Changing a nanobody against Cmr5

The target is the CRISPR type III-B/RAMP module-associated protein Cmr5 from Candidatus Saccharibacteria: MNGAVDQRYFDAAYDLLSKNGKDSTFFERLRGYASSMAVMMRHTSLPAAVLVYGSDGDTKDRKATLETVRAILEQLGESSISSNDLRGYYDEDKAKQAVICSNVLSSLLAIRQVCLMLIGEEVHQHGKK

The starting nanobody, numbered sequentially rather than by an antibody scheme: QVQLQESGGGLVQPGGSLRLSCAASGTNVRYSTLGWYRQAPGKERELVASIDIFGGTNYAESVEGRFTISRDNVKNTLYLQMNSLKPEDTAMYYCRDTWGDSWGQGTQVTVSS

Predicted structure:
Amino acid sequence: MNGAVDQRYFDAAYDLLSKNGKDSTFFERLRGYASSMAVMMRHTSLPAAVLVYGSDGDTKDRKATLETVRAILEQLGESSISSNDLRGYYDEDKAKQAVICSNVLSSLLAIRQVCLMLIGEEVHQHGKK
Amino acid sequence: QVQLQESGGGLVQPGGSLRLSCAASGTNVRYSTLGWYRQAPGKERELVASIDIFGGTNYAESVEGRFTISRDNVKNTLYLQMNSLKPEDTAMYYCRDTWGDSWGQGTQVTVSS
Repeated sequence: MNGAVDQRYFDAAYDLLSKNGKDSTFFERLRGYASSMAVMMRHTSLPAAVLVYGSDGDTKDRKATLETVRAILEQLGESSISSNDLRGYYDEDKAKQAVICSNVLSSLLAIRQVCLMLIGEEVHQHGKK
Repeated sequence: QVQLQESGGGLVQPGGSLRLSCAASGTNVRYSTLGWYRQAPGKERELVASIDIFGGTNYAESVEGRFTISRDNVKNTLYLQMNSLKPEDTAMYYCRDTWGDSWGQGTQVTVSS
């Protein structure tokens, strides 16, 4: 098995992010926050990371990261999680919780790879003309 | 670069209505989280309404039921319909692209009793 990003997740992330009109500075920040969220999930828990990333008192980049994850999962019809419904997550059995965690991690990896690609595309268009 | 240009402010009597517009470039209003904020003299800037990429909306309690946020994806423009205006709605109103941390220059709304 290769460590490649799941193609469905990549395609969903690309459709979303390539259309938002943002520049490489935004994609660099989003890539960093997606990486940090994945780390936070591994060191604490998915619900803890979702609370941090959904908080109004924190950075807008964290909220954009979580919104992008949720949008990818909605587009794919996969199980998701929201800062506004953490009780729903805790009510699921352990197998379903593991699926949700896997779905979120797959989304974060896809976000990272798409952001890296979009940064490269912008550099080519602006820096090499 | 995101650029946001507000318009539609003005002087209005209590109970009146205004529609604010925010023309956007360098961002796609369909694929970002956008919001309207306001700042009255001597007060902190506060969130009035936001709309996320799902089309989900959120309103400050003080304006819920009176204000409606919306967007026009063709015109790439964010709107705030303000009905039943009160003197306490008097403020400078700003459009914000939350994902890009970008602000417009603002448009003044004055509700005189």

All structures and binding effects here are computed, not measured.

Q: The starting nanobody cannot be placed reliably on the target, so its CDR1 residue Y31 has no known partners. Would Y31I tighten or loosen the predicted grip?

A: Loosen it. Placement stays uncertain with isoleucine replacing the aromatic ring, so contacts offer no explanation.

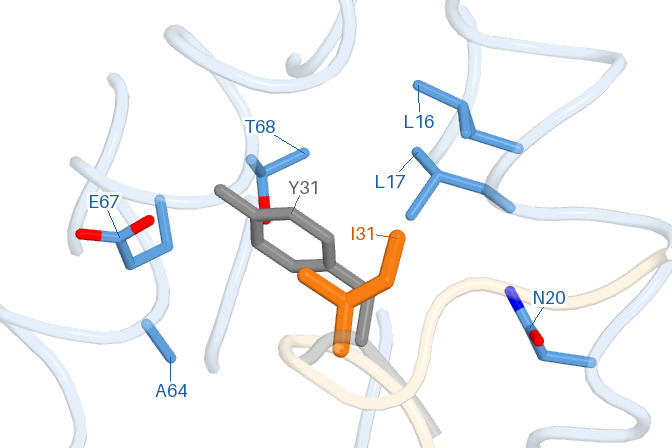
Y31I near target L16, N20 and E67, with the old binder laid onto the new pose (old side chain gray, new one orange, target residues blue). Throughout, dashed lines are the polar contacts of just the one model drawn; a bond that most other predictions lack is treated as absent in the text.

Q: Nanobody T98, in CDR3, also lacks known partners. Does the T98D variant lose predicted affinity?

A: No, it gains affinity and becomes the current lead. A credible pose emerges with D98 against target K60, where a negative charge plausibly suits the positive lysine.

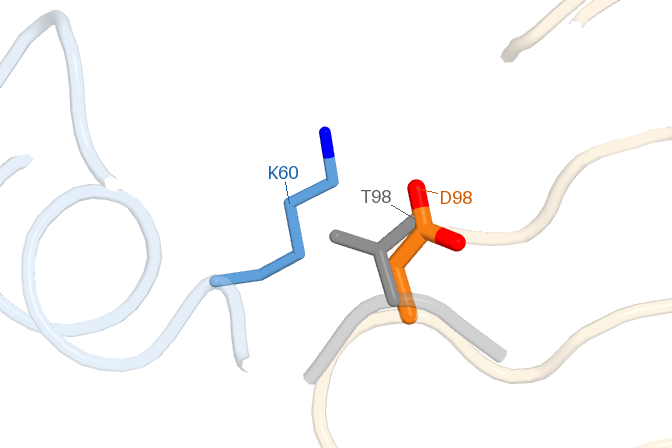
T98D beside target K60.

Q: In the current lead, CDR3's W99 rests against target F26 and A64 and hydrogen-bonds to E67, which it also touches, while its backbone bonds to target R29. True or false: W99A is predicted to bind less tightly.

A: True, much less tightly, and its position becomes uncertain. Alanine probably leaves the hydrophobic patch uncovered and has no side-chain donor for E67.

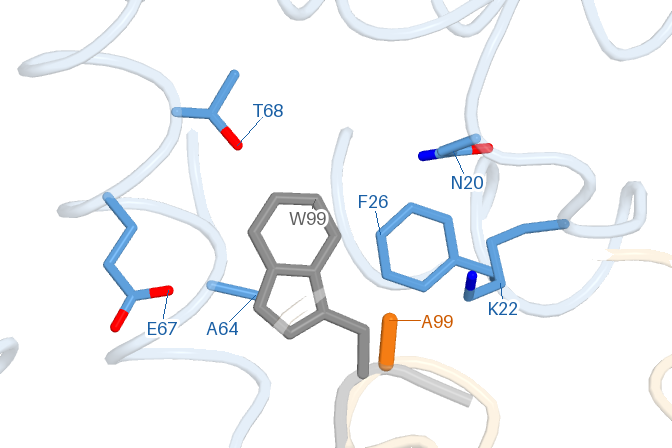
W99A near target F26, A64 and E67, laid onto the earlier design's pose.

Q: Nanobody D98 lies against target K60. Would D98W tighten or loosen the modelled grip?

A: Loosen it greatly, with no dependable pose left. A bulky, neutral ring may be a poor partner for the lysine.

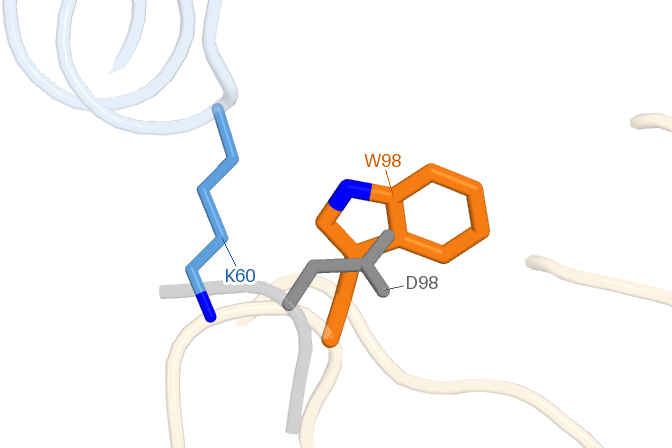
D98W beside target K60.

Q: D98Y replaces the same neighbor of target K60. Does this variant lose predicted affinity?

A: Yes, and its placement is unclear. Threonine, tryptophan and tyrosine all trail aspartate here, which suggests that the charge helps.

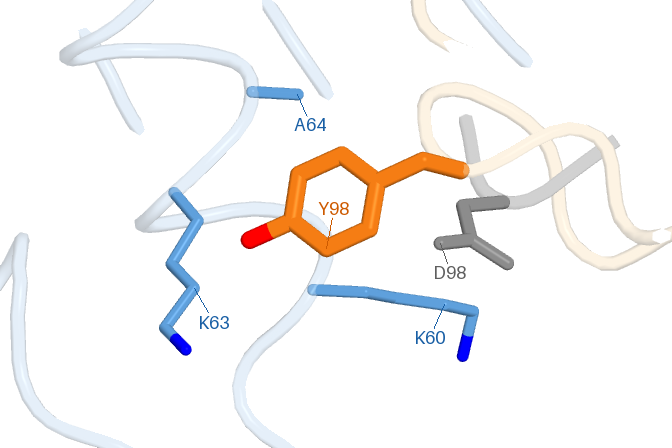
D98Y near target K60, K63 and A64.

Q: W99M replaces the nanobody ring that meets target F26, A64 and E67. True or false: it is expected to bind less tightly than the current lead.

A: True, by a wide margin, and no reliable pose remains. Methionine is hydrophobic, but probably cannot substitute for a broad ring that donates a hydrogen bond.

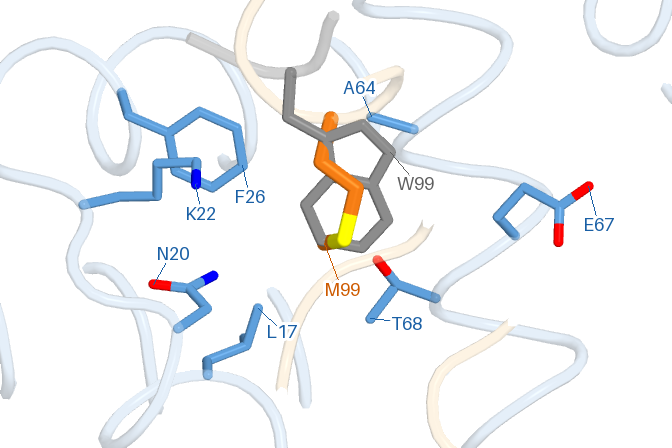
W99M near target F26, A64 and E67.

Q: In the current lead, Y31 nestles against target L16, K19 and N20. Would Y31R tighten or loosen the predicted grip?

A: Loosen it, leaving the binding position unresolved. Arginine likely covers L16 less well and may bring positive charge too near K19.

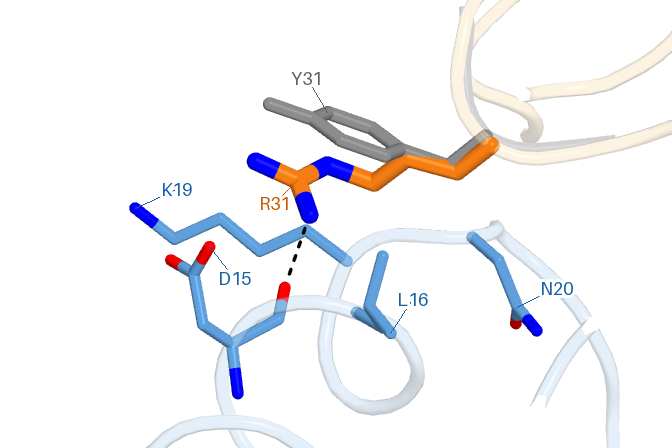
Y31R near target D15, L16, K19 and N20.

Q: S32, in CDR1, only grazes target K22. Does the S32P variant lose predicted affinity?

A: Yes, a great deal, along with any clear pose. So faint a contact hardly explains this; proline may distort the loop by restricting its backbone.

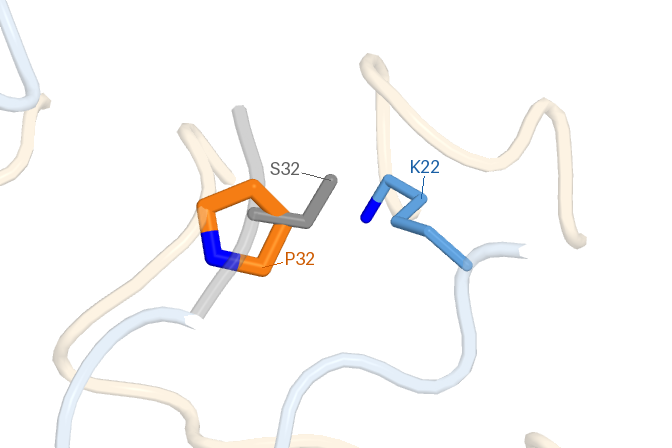
S32P beside target K22.

Q: Y31N replaces the nanobody ring lying on target L16, K19 and N20. True or false: it is predicted to bind less tightly than the current lead.

A: True, and it cannot be placed with confidence. With isoleucine, arginine and asparagine each behind tyrosine, the flat aromatic surface seems to matter.

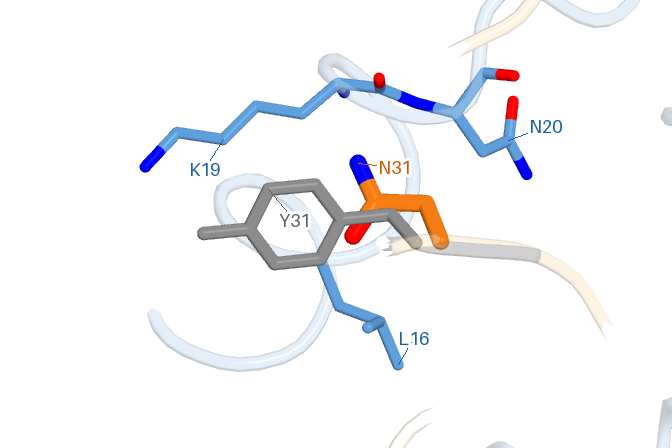
Y31N near target L16, K19 and N20, laid onto the earlier design's pose.

Q: T33, in CDR1, hydrogen-bonds to target E67. Would T33I tighten or loosen the computed grip?

A: Loosen it sharply, and the pose becomes doubtful. Isoleucine keeps threonine's branching but lacks the hydroxyl that the glutamate probably needs.

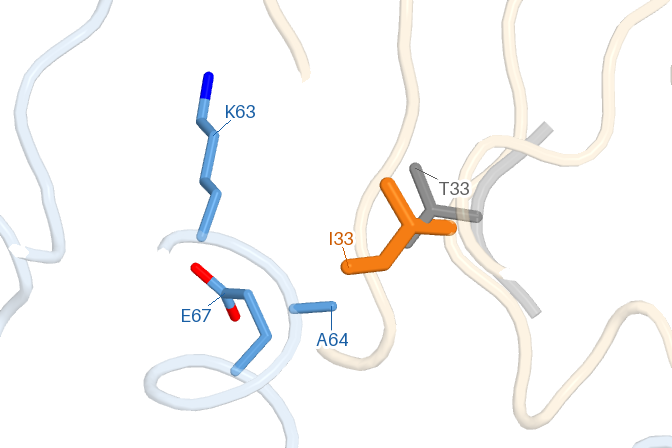
T33I near target K63, A64 and E67.

Q: I53, in CDR2, leans on target E67. Does the I53N variant lose predicted affinity?

A: Yes, heavily, with no trustworthy placement. Asparagine could in principle bond to glutamate, so the loss suggests that nonpolar bulk matters more here.

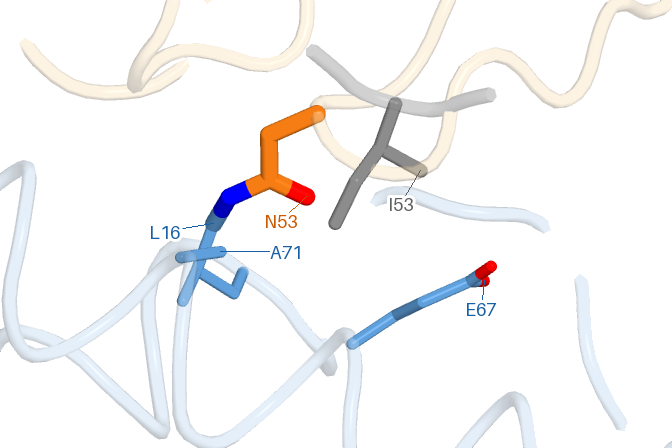
I53N near target L16, E67 and A71.

Q: I53P replaces that same isoleucine beside target E67. True or false: it is expected to bind less tightly than the current lead.

A: True, far less tightly, and its pose is unsettled. Proline, like asparagine, probably fails to fill isoleucine's space, and it may also bend CDR2.

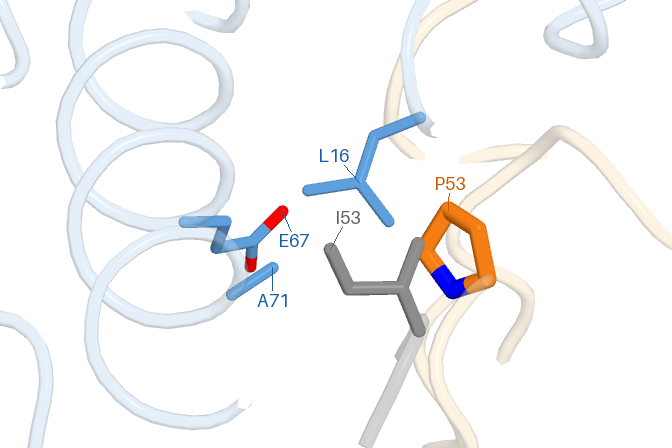
I53P near target L16, E67 and A71.

Q: R96, at the base of CDR3, puts a positive charge near the similarly charged target K60. Would R96G tighten or loosen the predicted grip?

A: Loosen it greatly, leaving no convincing pose. The contacts do not explain this, since removing repulsion should help. Perhaps arginine supports the loop, or glycine makes it too flexible.

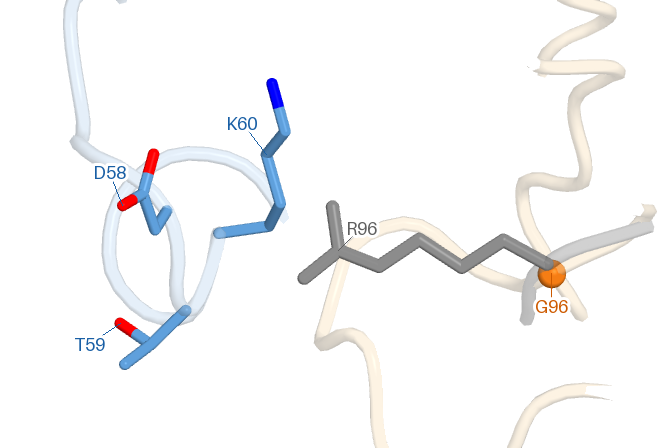
R96G near target D58, T59 and K60, laid onto the earlier design's pose.

Q: W99F puts a different ring where the nanobody meets target F26, A64 and E67. Does this variant lose predicted affinity?

A: Yes, severely, and its location is uncertain. Like alanine and methionine, phenylalanine is smaller than tryptophan and lacks its ring NH, so size, hydrogen bonding or both may be needed.

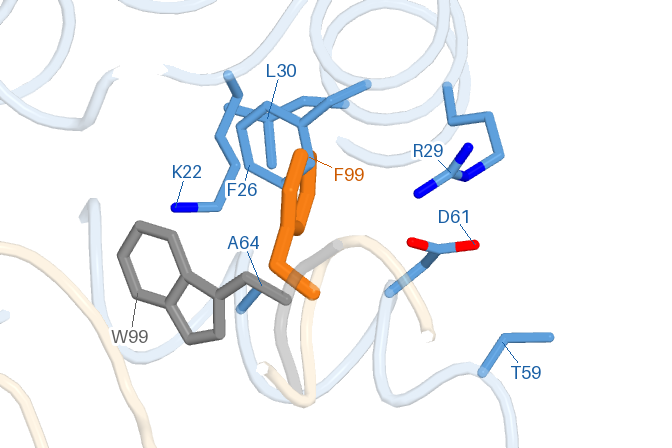
W99F near target F26, R29 and A64, laid onto the earlier design's pose.

Q: T27, in CDR1, hydrogen-bonds to target K22 and the backbone of target N20. True or false: T27I is predicted to bind less tightly than the current lead.

A: True, much less tightly, with no firm placement. Isoleucine's side chain cannot form hydrogen bonds, which probably leaves this polar target loop poorly matched.

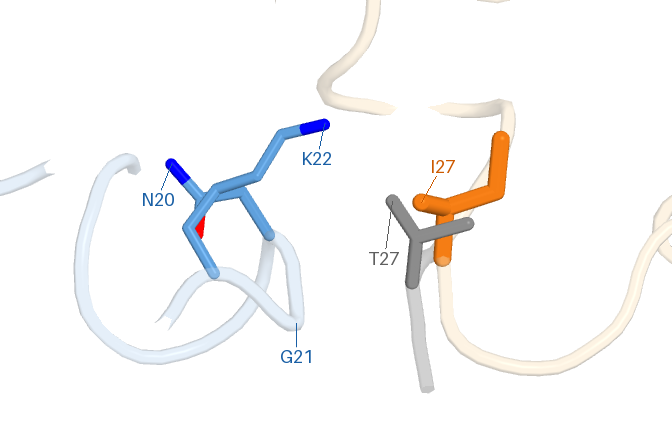
T27I near target N20, G21 and K22.

Q: F54, in CDR2, lies across target E67, R70, A71 and E74. Would F54S tighten or loosen the modelled grip?

A: Tighten it, so F54S joins T98D in the current lead. S54 hydrogen-bonds to E74, and a small hydroxyl likely suits this charged stretch of helix better than an oily ring.

Other contacts shift as well, so that bond may not be the whole reason. Nanobody D52 takes over from I53 against target E67, nanobody D101 replaces D98 against target K60, and nanobody N28 loses a bond between its backbone and that of target N20.

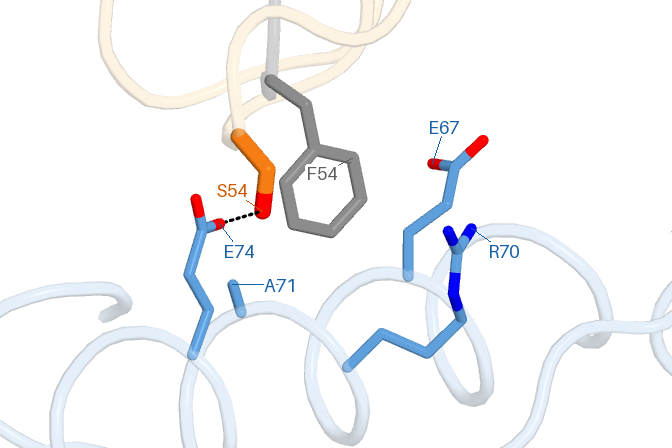
F54S near target E67, R70, A71 and E74.

Q: Nanobody S32 still just brushes target K22. Does the S32N variant lose predicted affinity?

A: No, it gains affinity, and S32N is added to the current lead. N32 settles against target N20 and hydrogen-bonds to its backbone and to K22. The longer amide, both donor and acceptor, probably reaches partners that serine could not.

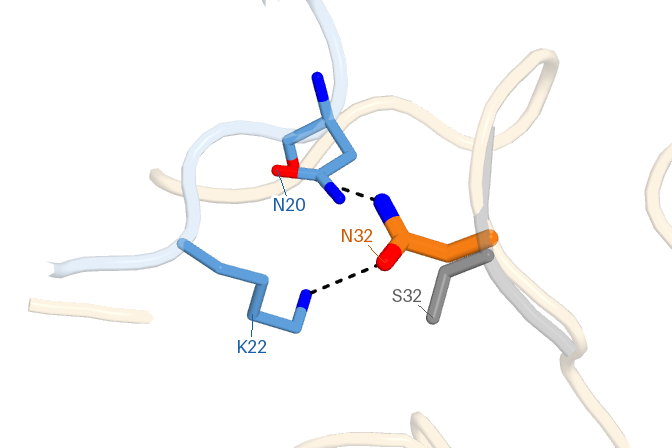
S32N beside target N20 and K22.

Q: D97, in CDR3, forms a salt bridge with target K22. True or false: D97Q is predicted to bind less tightly than the current lead.

A: True, far less tightly, and the pose is no longer dependable. Neutral glutamine cannot make the salt bridge, which appears to be an anchor.

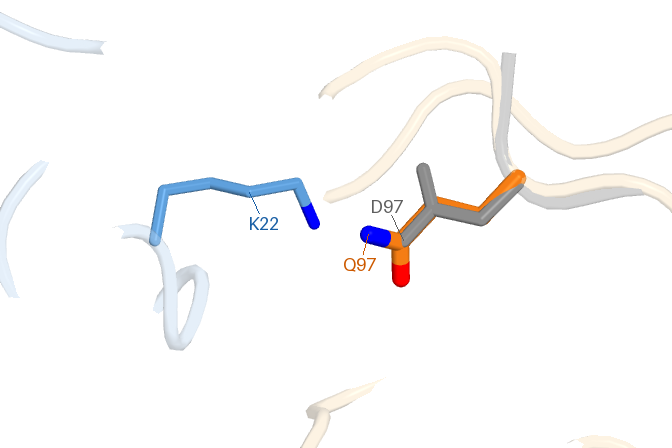
D97Q beside target K22, laid onto the earlier design's pose.

The best design carries T98D, F54S and S32N. It is predicted to bind far better than the start, with moderate confidence in its interface. Its sequence is: QVQLQESGGGLVQPGGSLRLSCAASGTNVRYNTLGWYRQAPGKERELVASIDISGGTNYAESVEGRFTISRDNVKNTLYLQMNSLKPEDTAMYYCRDDWGDSWGQGTQVTVSS

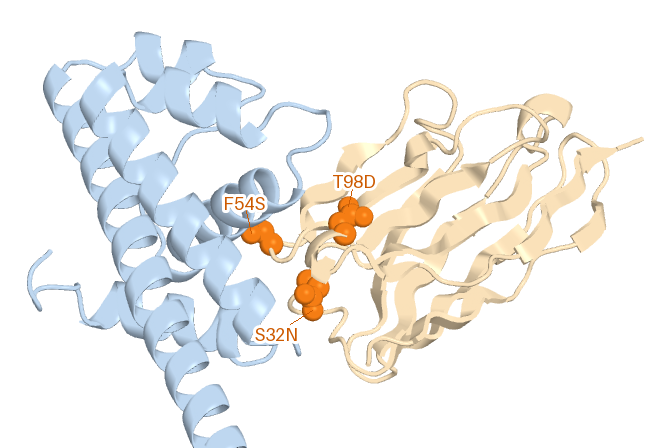
The final complex, with the target pale blue, the nanobody pale orange and the side chains that differ from the start as orange spheres.

Around the target's N20 and K22 loop, the predictions favor polar partners on the nanobody: a hydroxyl at 27, an amide at 32 and a negative charge at 97, all engaging K22. Beside them, they favor tyrosine at 31 to cover target L16, K19 and N20.

Along the target's helices, they favor tryptophan at nanobody position 99, covering F26 and A64 while bonding to E67, and a hydroxyl at 33, also for E67. Position 53 suits isoleucine, which ends up against target A71, and 54 suits a small hydrogen-bonding side chain facing target E74. Aspartate at 98 is preferred to the alternatives tried, although its contact with target K60 does not persist.

The predictions argue against shrinking nanobody W99 or Y31, swapping the hydroxyls at 27 and 33 for hydrophobic groups, neutralizing D97, or putting aromatic rings at 98. They also disfavor proline at 32 or 53, asparagine at 53 and glycine at 96.